# Designing a minibinder against MraZ

The target is the transcriptional regulator MraZ.

Target sequence: MAFRGTFDYTLDAKNRLTVPAKFRASLSDGVVLAKRVAGCVAVWRPDDYDAYMQAALERFHPMSPEAEQLQRFFSANAHDTELDSAGRIMVPSFLLQHAALGKEVVVTGAGICLEVWDRGAWQEYNARLTDDVAAIQSRLGDAG

Starting minibinder: SPPRSRDLTLDVAAAGIRATADPGRVDDFRRAVDEALDYQKRVGDERAAAEAFDIRIIVMVLVRRKLAQ

A model of the two together, with the target as the first chain:
């Protein structure tokens, strides 16, 4: 299932995030919260996070120092959790800090995962994204 | 980011879209990623290099899933 859409939420006093109702069935077997390079928190199905981690490791020998370091990074920077009865997940402190999340957040689809952004950071990122998409489309048209 | 570094990231994104649509283009995508990472690491553009690496991971997941169907 592809994750699509943008939703404005507010973290509560316990730093719980509401997951949009349309995605709760997809996340009913567990949730992985993890860092993304873009300075947001990713919300993954466990199987999809495992596939993401395995794709990162594919070019390294499984017992190499590089594979061990990447395995440690992906494992240490991920947090296994599950939806509560109200469809919420608690965001741990290290991920709040990574994404610099204030109280107002945006949950957006990113295809294979959801992303949680600080609202101000999302507005800045999204403004630039329009220009980048236009530039990508130009490249696709030129190369045919 | 330096202008060339941004251009290379955009080239990676475009090549990723093509490879996701047609897995026969995956080698072109890998070449675009290698070129971007080589330049971005050499000029110290760590954010762009991390982004290009992340794009590779996502595209390879998507390509692998398409081939398994």
């Amino acid at each position: 299932m592809a994750f699509r859409g943008t939703f404005d939420y507010t973290l509560d006093a316990k730093n719980r995030l509401t997951v949009p109702a349309k995605f709760r069935a997809s996340l009913s077997d567990g949730v992985v919260l993890a860092k993304r390079v873009a300075g947001c928190v990713a919300v993954w199905r466990p199987d999809d996070y495992d596939a993401y981690m395995q794709a990162a490791l594919e070019r390294f020998h499984p017992m190499s120092p590089e594979a061990e370091q990447l395995q440690r990074f992906f494992s240490a920077n991920a947090h296994d959790t599950e939806l509560d009865s109200a469809g919420r997940i608690m965001v741990p402190s290290f991920l709040l800090q990574h994404a610099a999340l204030g109280k107002e957040v945006v949950v957006t689809g990113a295809g294979i995962c959801l992303e949680v952004w600080d609202r101000g950071a999302w507005q800045e990122y999204n403004a630039r994204l329009t220009d980048d998409v236009a530039a990508i489309q130009s490249r696709l048209g030129d190369a045919g | 980011s330096p202008p060339r570094s941004r251009d290379l990231t955009l080239d990676v994104a475009a090549a990723g879209i093509r490879a996701t649509a047609d897995p026969g283009r995956v080698d072109d995508f890998r070449r675009a990623v290698d070129e971007a990472l080589d330049y971005q690491k050499r000029v110290g553009d760590e954010r762009a290099a991390a982004e290009a690496f992340d794009i590779r991971i996502i595209v390879m997941v998507l390509v692998r899933r398409k081939l398994a169907q």

All structures and binding changes here are computed predictions, and none has been confirmed by measurement.

## A14L

Problem: What does A14L do to predicted binding?

Solution: It weakens it sharply. The binder's Ala14, in helix 1, nestles against target Arg139 and Leu140. With leucine there, no reliable complex emerges, suggesting that its branched side chain fits poorly.

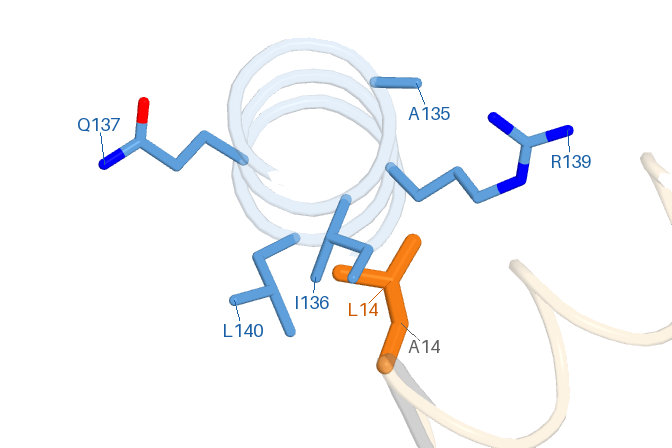
A14L overlaid on the baseline pose near target Arg139 and Leu140, with the old side chain gray, the new one orange and target residues blue. Each close-up shows one of several predicted models, with close polar atoms joined by dashes; the text follows the consensus of the predictions, so the two can differ.

## D7K

Problem: In what direction, if any, would D7K move predicted binding?

Solution: Downward. Asp7 in binder helix 1 forms a salt bridge with target Arg139, whereas lysine only grazes it. Trading attraction for like charges probably explains the drop.

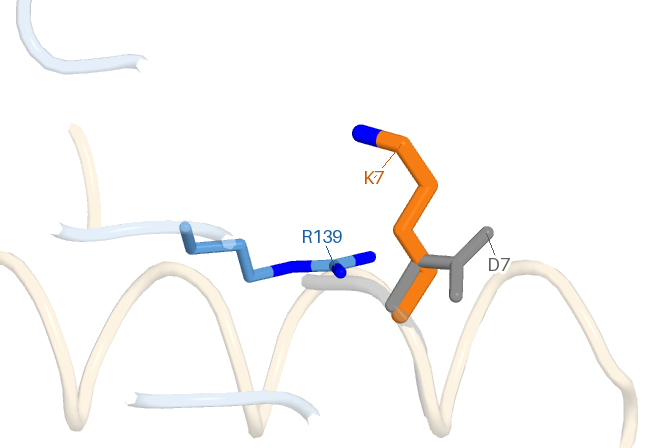
D7K beside target Arg139.

## L10A

Problem: Is L10A predicted to bind more strongly or weakly than the baseline?

Solution: Far more weakly, with no dependable docking. Leu10 in binder helix 1 lies against target Asp132, Ile136 and Arg139. Alanine is probably too short to cover that surface.

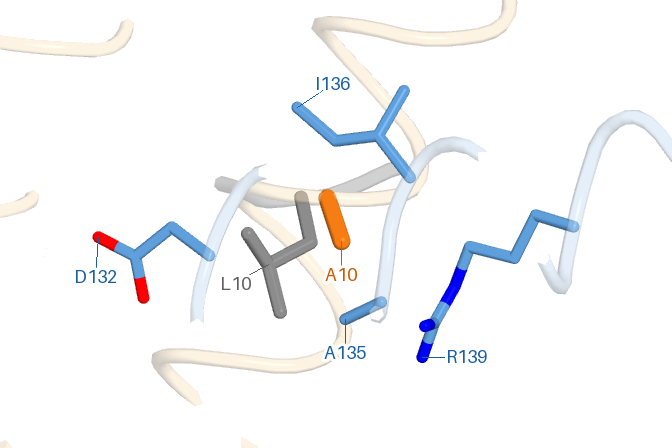
L10A near target Asp132, Ile136 and Arg139.

## L10F/D11E/A50F

Problem: Which word fits this variant's predicted binding, stronger or weaker?

Solution: Weaker, by a wide margin. The substitutions enlarge the binder's Leu10, lengthen Asp11, which pairs with target Arg139, and add a ring at Ala50 in helix 3, against target Val37. Crowding is plausible, but the pose is uncertain and no substitution can be singled out.

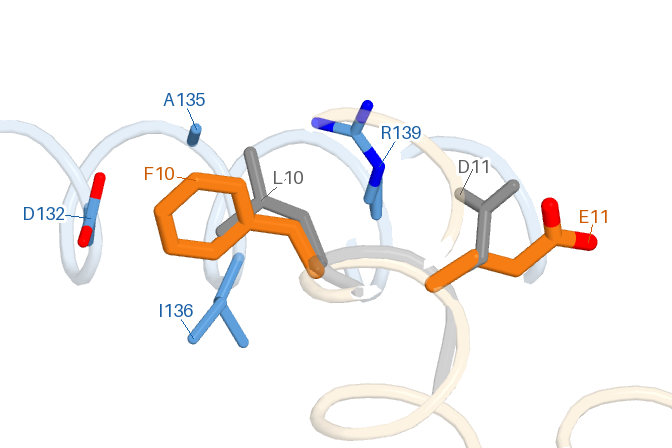
L10F and D11E overlaid on the baseline pose near target Ile136 and Arg139.

## Q40M

Problem: How does Q40M affect predicted binding?

Solution: It strengthens it, and Q40M joins the baseline. Neither residue at this position in binder helix 2 keeps contact with MraZ, though the binder's Arg18 now reaches target Ala143. The benefit may be indirect, perhaps through the binder's own packing.

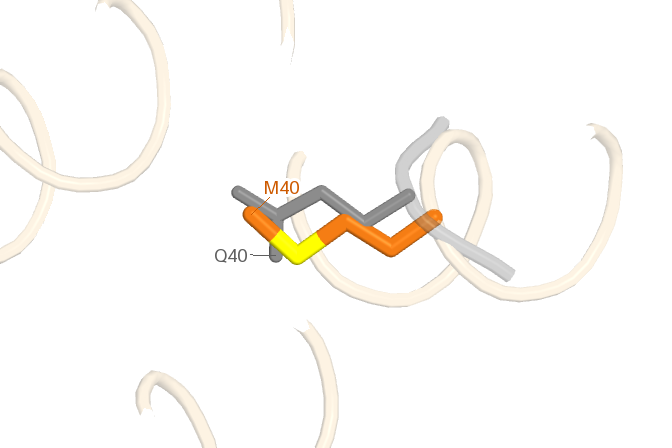
Q40M, with no target residue close enough to draw.

## A21R

Problem: Which way, if any, does A21R move predicted binding?

Solution: It stays about level, so the baseline keeps Ala21. This helix 1 alanine has no lasting target contact, and arginine merely brushes target Leu140, apparently too lightly to matter.

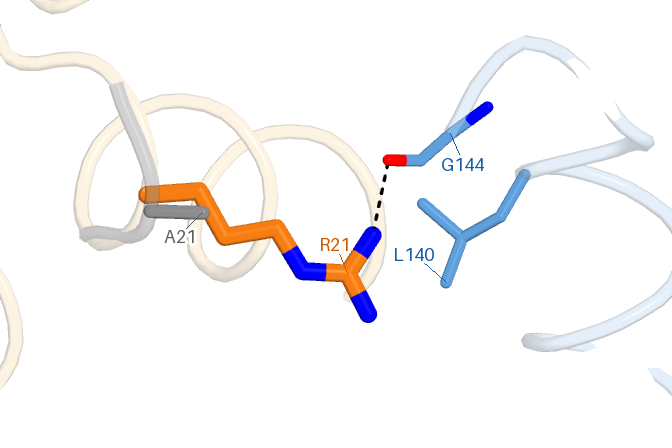
A21R near target Leu140 and Gly144.

## R6H/A14D/D54Q

Problem: Is this variant a stronger or weaker predicted binder than the baseline?

Solution: Much weaker, with no trustworthy pose. In the baseline, binder Arg6 pairs with target Asp132, while binder Asp54, in helix 3, pairs with target Arg36 and hydrogen-bonds to target Tyr52. The variant gives up those charges and puts an acid beside the target's nonpolar Leu140. Any of these changes could hurt.

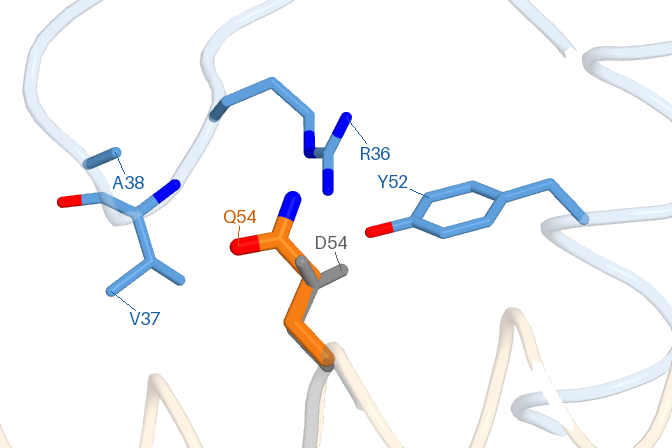
D54Q overlaid on the baseline pose near target Arg36 and Tyr52.

## R6H/R18Y/V61Y

Problem: Stronger or weaker: which describes predicted binding here?

Solution: Far weaker, and the docking is unresolved. Besides Arg6, the binder gives up Arg18, which hydrogen-bonds to the backbone of target Arg139 and rests on Leu140 and Ala143. Binder Val61, in helix 3 against target Ala51, becomes a bulky ring. Lost polar bonds and crowding may both contribute.

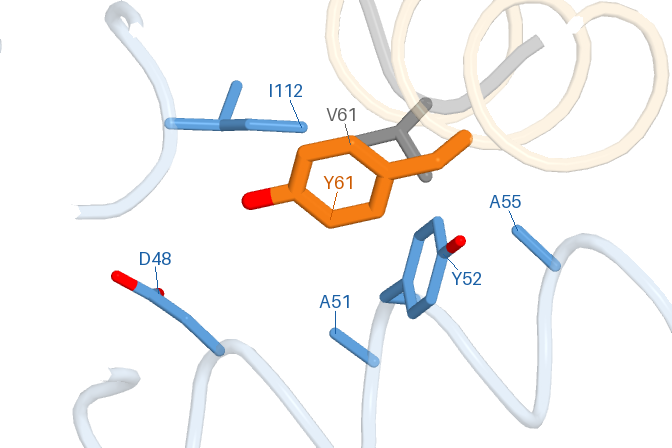
V61Y near target Ala51, Tyr52 and Ala55.

## A52V

Problem: What does A52V do to predicted binding?

Solution: It weakens it. Position 52 in binder helix 3 has no persistent target contact before or after, so contacts offer no explanation. Valine's lower preference for helices is one possibility.

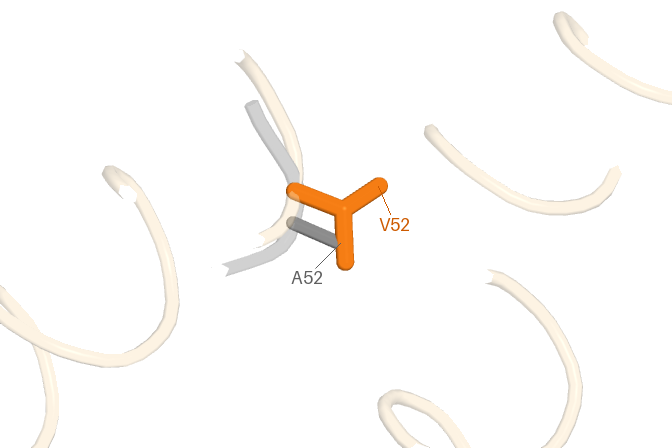
A52V, with no target residue within drawing range.

## F53V

Problem: In what direction, if any, would F53V shift predicted binding?

Solution: Downward. Phe53 in binder helix 3 reaches target Leu70, and valine seems too short to do so. Target Ile112 also switches partners, from binder Ile58 to Val61, hinting that the helix shifts.

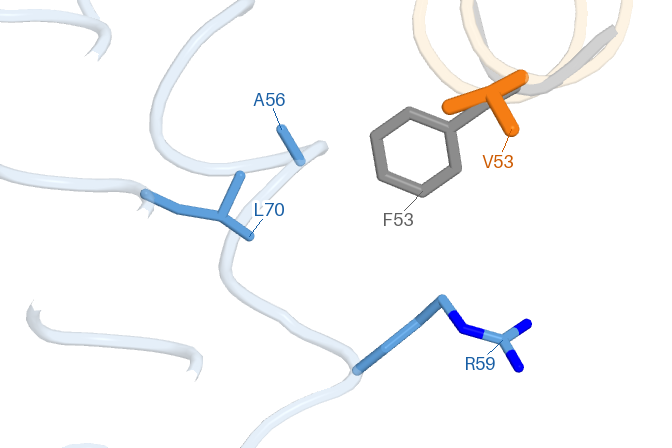
F53V near target Ala56, Arg59 and Leu70.

## F53W

Problem: Is F53W a stronger or weaker predicted binder than the baseline?

Solution: Neither, about on par, and Phe53 stays. Tryptophan keeps target Leu70 and adds Ala56 and Phe74, while binder Arg64 settles against target Ala55 and Glu58. The site appears to want a large side chain, without rewarding bulk beyond phenylalanine.

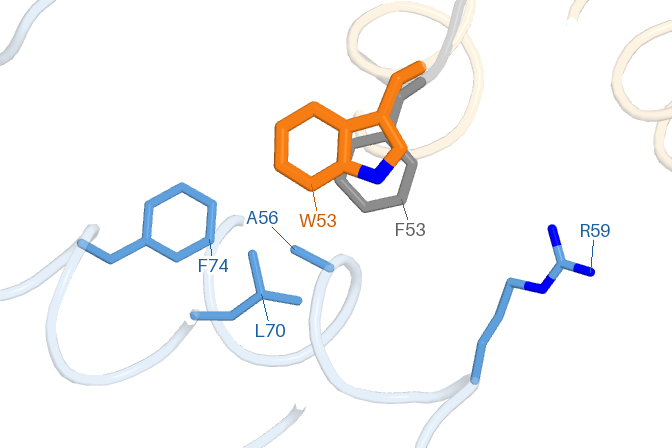
F53W among target Ala56, Leu70 and Phe74.

## I17Y/R18Y/R65N

Problem: Which word suits this variant's predicted binding, stronger or weaker?

Solution: Much weaker, with no credible complex. Tyrosines replace the binder's Ile17 and Arg18, both helix 1 neighbors of target Leu140. Asparagine removes the charge that binder Arg65, in helix 3, offers target Asp48. Each could disrupt a working contact, but their effects cannot be separated.

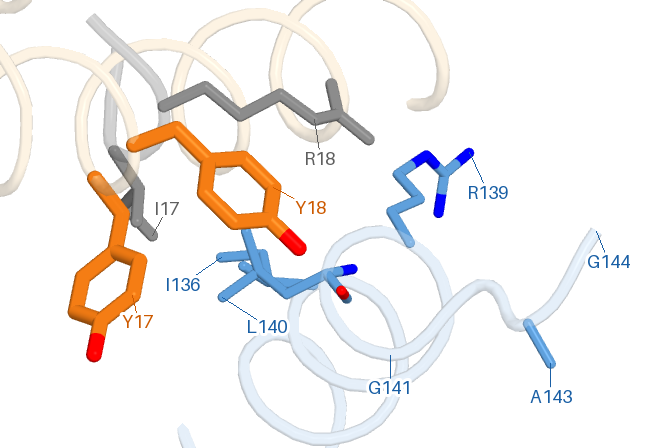
I17Y and R18Y near target Arg139, Leu140 and Ala143.

## P2D/A21R/R56Y

Problem: What does this combination do to predicted binding?

Solution: It strengthens it greatly, and all three substitutions enter the baseline. Arg56 in binder helix 3 holds a positive charge close to target Arg59, whereas tyrosine lies against that residue without the repulsion. Binder Phe53 also gains target Ala56 and Phe60, and binder Arg64 gains target Ala55.

The binder's Asp2, in a loop, makes no steady contact, and its Arg21, neutral when tried alone, still just skims target Leu140. R56Y is therefore the likeliest contributor, though no variant isolates it.

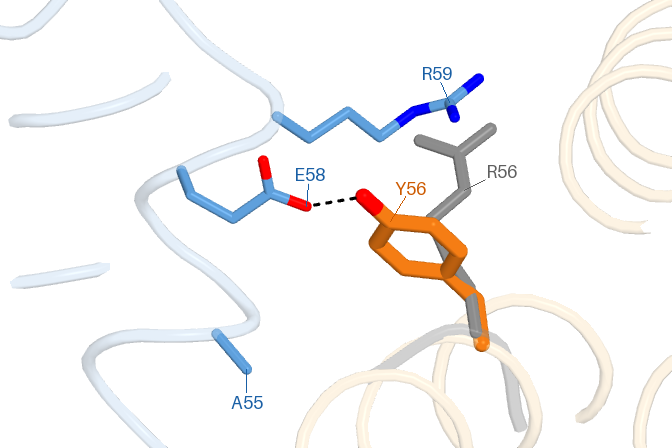
R56Y near target Ala55, Glu58 and Arg59.

## A50K

Problem: Which way, if any, would A50K move predicted binding?

Solution: Downward. The binder's lysine touches target Val37 just as alanine does, so no lost contact explains it. A charge may be unwelcome beside that nonpolar residue and near target Arg36.

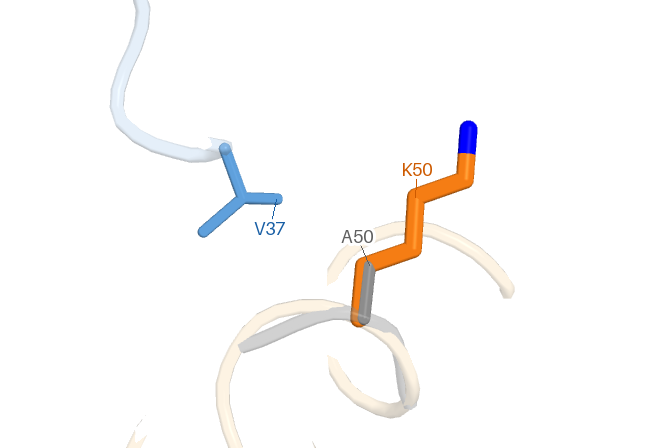
A50K beside target Val37.

## V61I

Problem: Is V61I predicted to be a stronger or weaker binder than the baseline?

Solution: Weaker. Isoleucine keeps valine's contact with target Ala51 and adds Tyr52, Ala55 and Ile112, but binder Arg64 loses target Ala55 and Glu58. The extra bulk may nudge helix 3 out of place: more contacts need not mean a better fit.

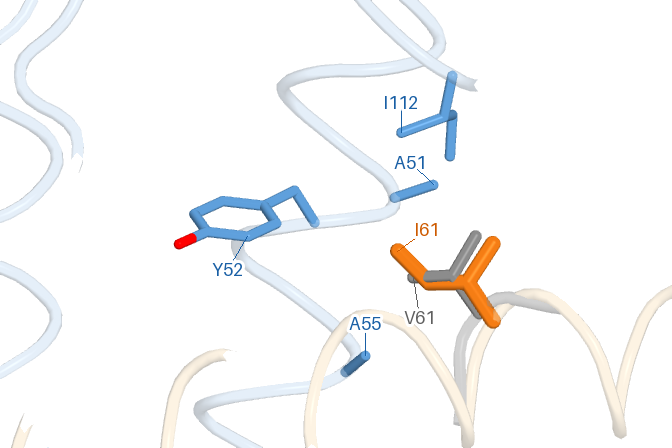
V61I among target Ala51, Tyr52, Ala55 and Ile112.

## R21H/I57T/R65V

Problem: Stronger or weaker: what is the prediction for this variant's binding?

Solution: Far weaker. Binder Val65 cannot keep the salt bridge to target Asp48, and binder His21 no longer brushes target Leu140. Thr57 in binder helix 3 retains target Tyr52, Ala55 and Ala56, but brings a hydroxyl to a largely nonpolar patch.

Nearby, binder Val61 trades target Ala51 for Tyr52, and binder Arg64 loses target Glu58. The broken bridge and added polarity are both suspects, neither tested alone.

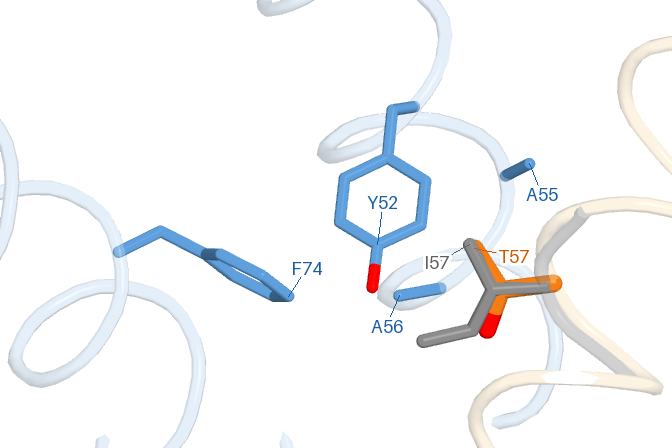
I57T near target Tyr52, Ala55 and Ala56.

## A13G

Problem: What does A13G do to predicted binding?

Solution: Nothing notable, and the baseline keeps Ala13. Glycine loosens this helix 1 contact with target Ile136, while binder Leu10 picks up target Ala135. The methyl group appears dispensable.

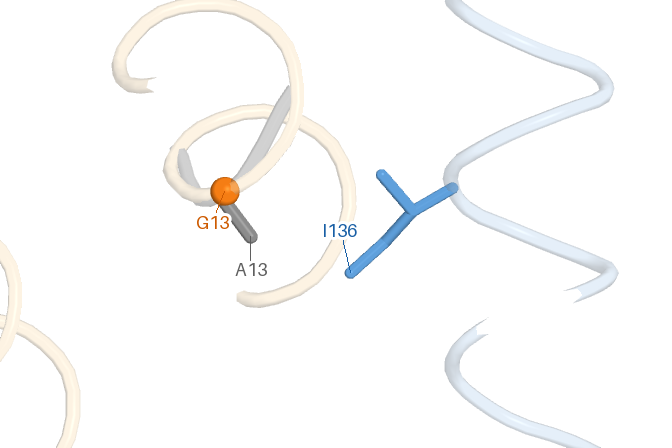
A13G beside target Ile136.

## A14Y

Problem: In what direction, if any, would A14Y move predicted binding?

Solution: Downward. Like alanine, tyrosine lies against target Arg139 and Leu140, but binder Arg18 loses its hydrogen bond to the Arg139 backbone. Every design with a larger residue at 14 fares worse, suggesting that alanine allows a close approach. Size is not the whole story, since the smaller leucine costs more, on an earlier baseline.

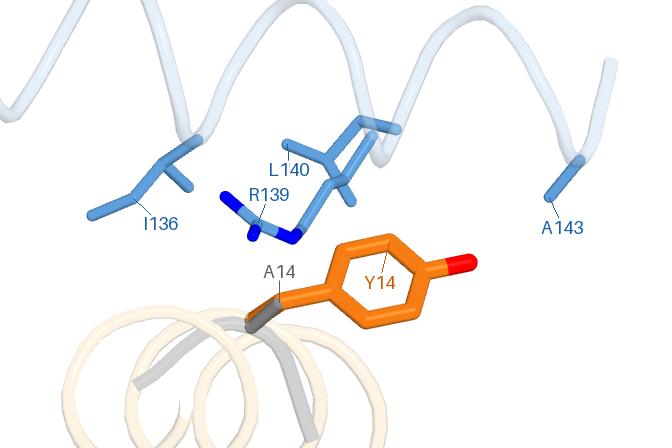
A14Y near target Arg139 and Leu140.

## The resulting design

The best design carries P2D/A21R/Q40M/R56Y. It has a confidently modelled interface and is predicted to bind far better than the starting minibinder.

Final sequence: SDPRSRDLTLDVAAAGIRATRDPGRVDDFRRAVDEALDYMKRVGDERAAAEAFDIYIIVMVLVRRKLAQ

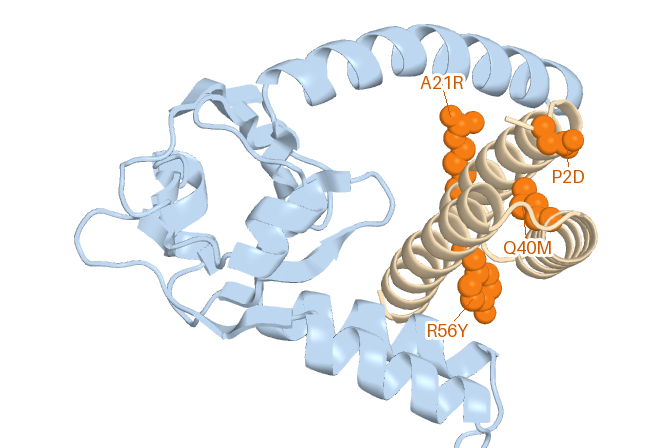
The final complex, with the target pale blue, the binder pale orange and the substituted side chains as orange spheres.

## What MraZ wants from a binder

On binder helix 1, the predictions favor an acid at 7 facing target Arg139, leucine at 10 against target Ile136, and alanine at 14 beside target Leu140. Positions 13 and 21 are more forgiving.

On binder helix 3, they favor a large aromatic at 53 reaching target Leu70, alanine at 50 and 52, and valine at 61. Tyrosine at 56 appears to suit target Arg59, which also pairs with binder Asp34 in the final model. Methionine is favored at binder position 40, away from the interface.

The binder's Arg6, Asp11, Arg18, Asp54 and Arg65 supply polar bonds, while its Ile17 and Ile57 supply nonpolar packing. All look worth keeping, though they were changed only in combinations.

The predictions argue against positive charges facing the target's arginines, shrinking binder residues 10 or 53, and adding bulk at binder positions 14, 50 or 61.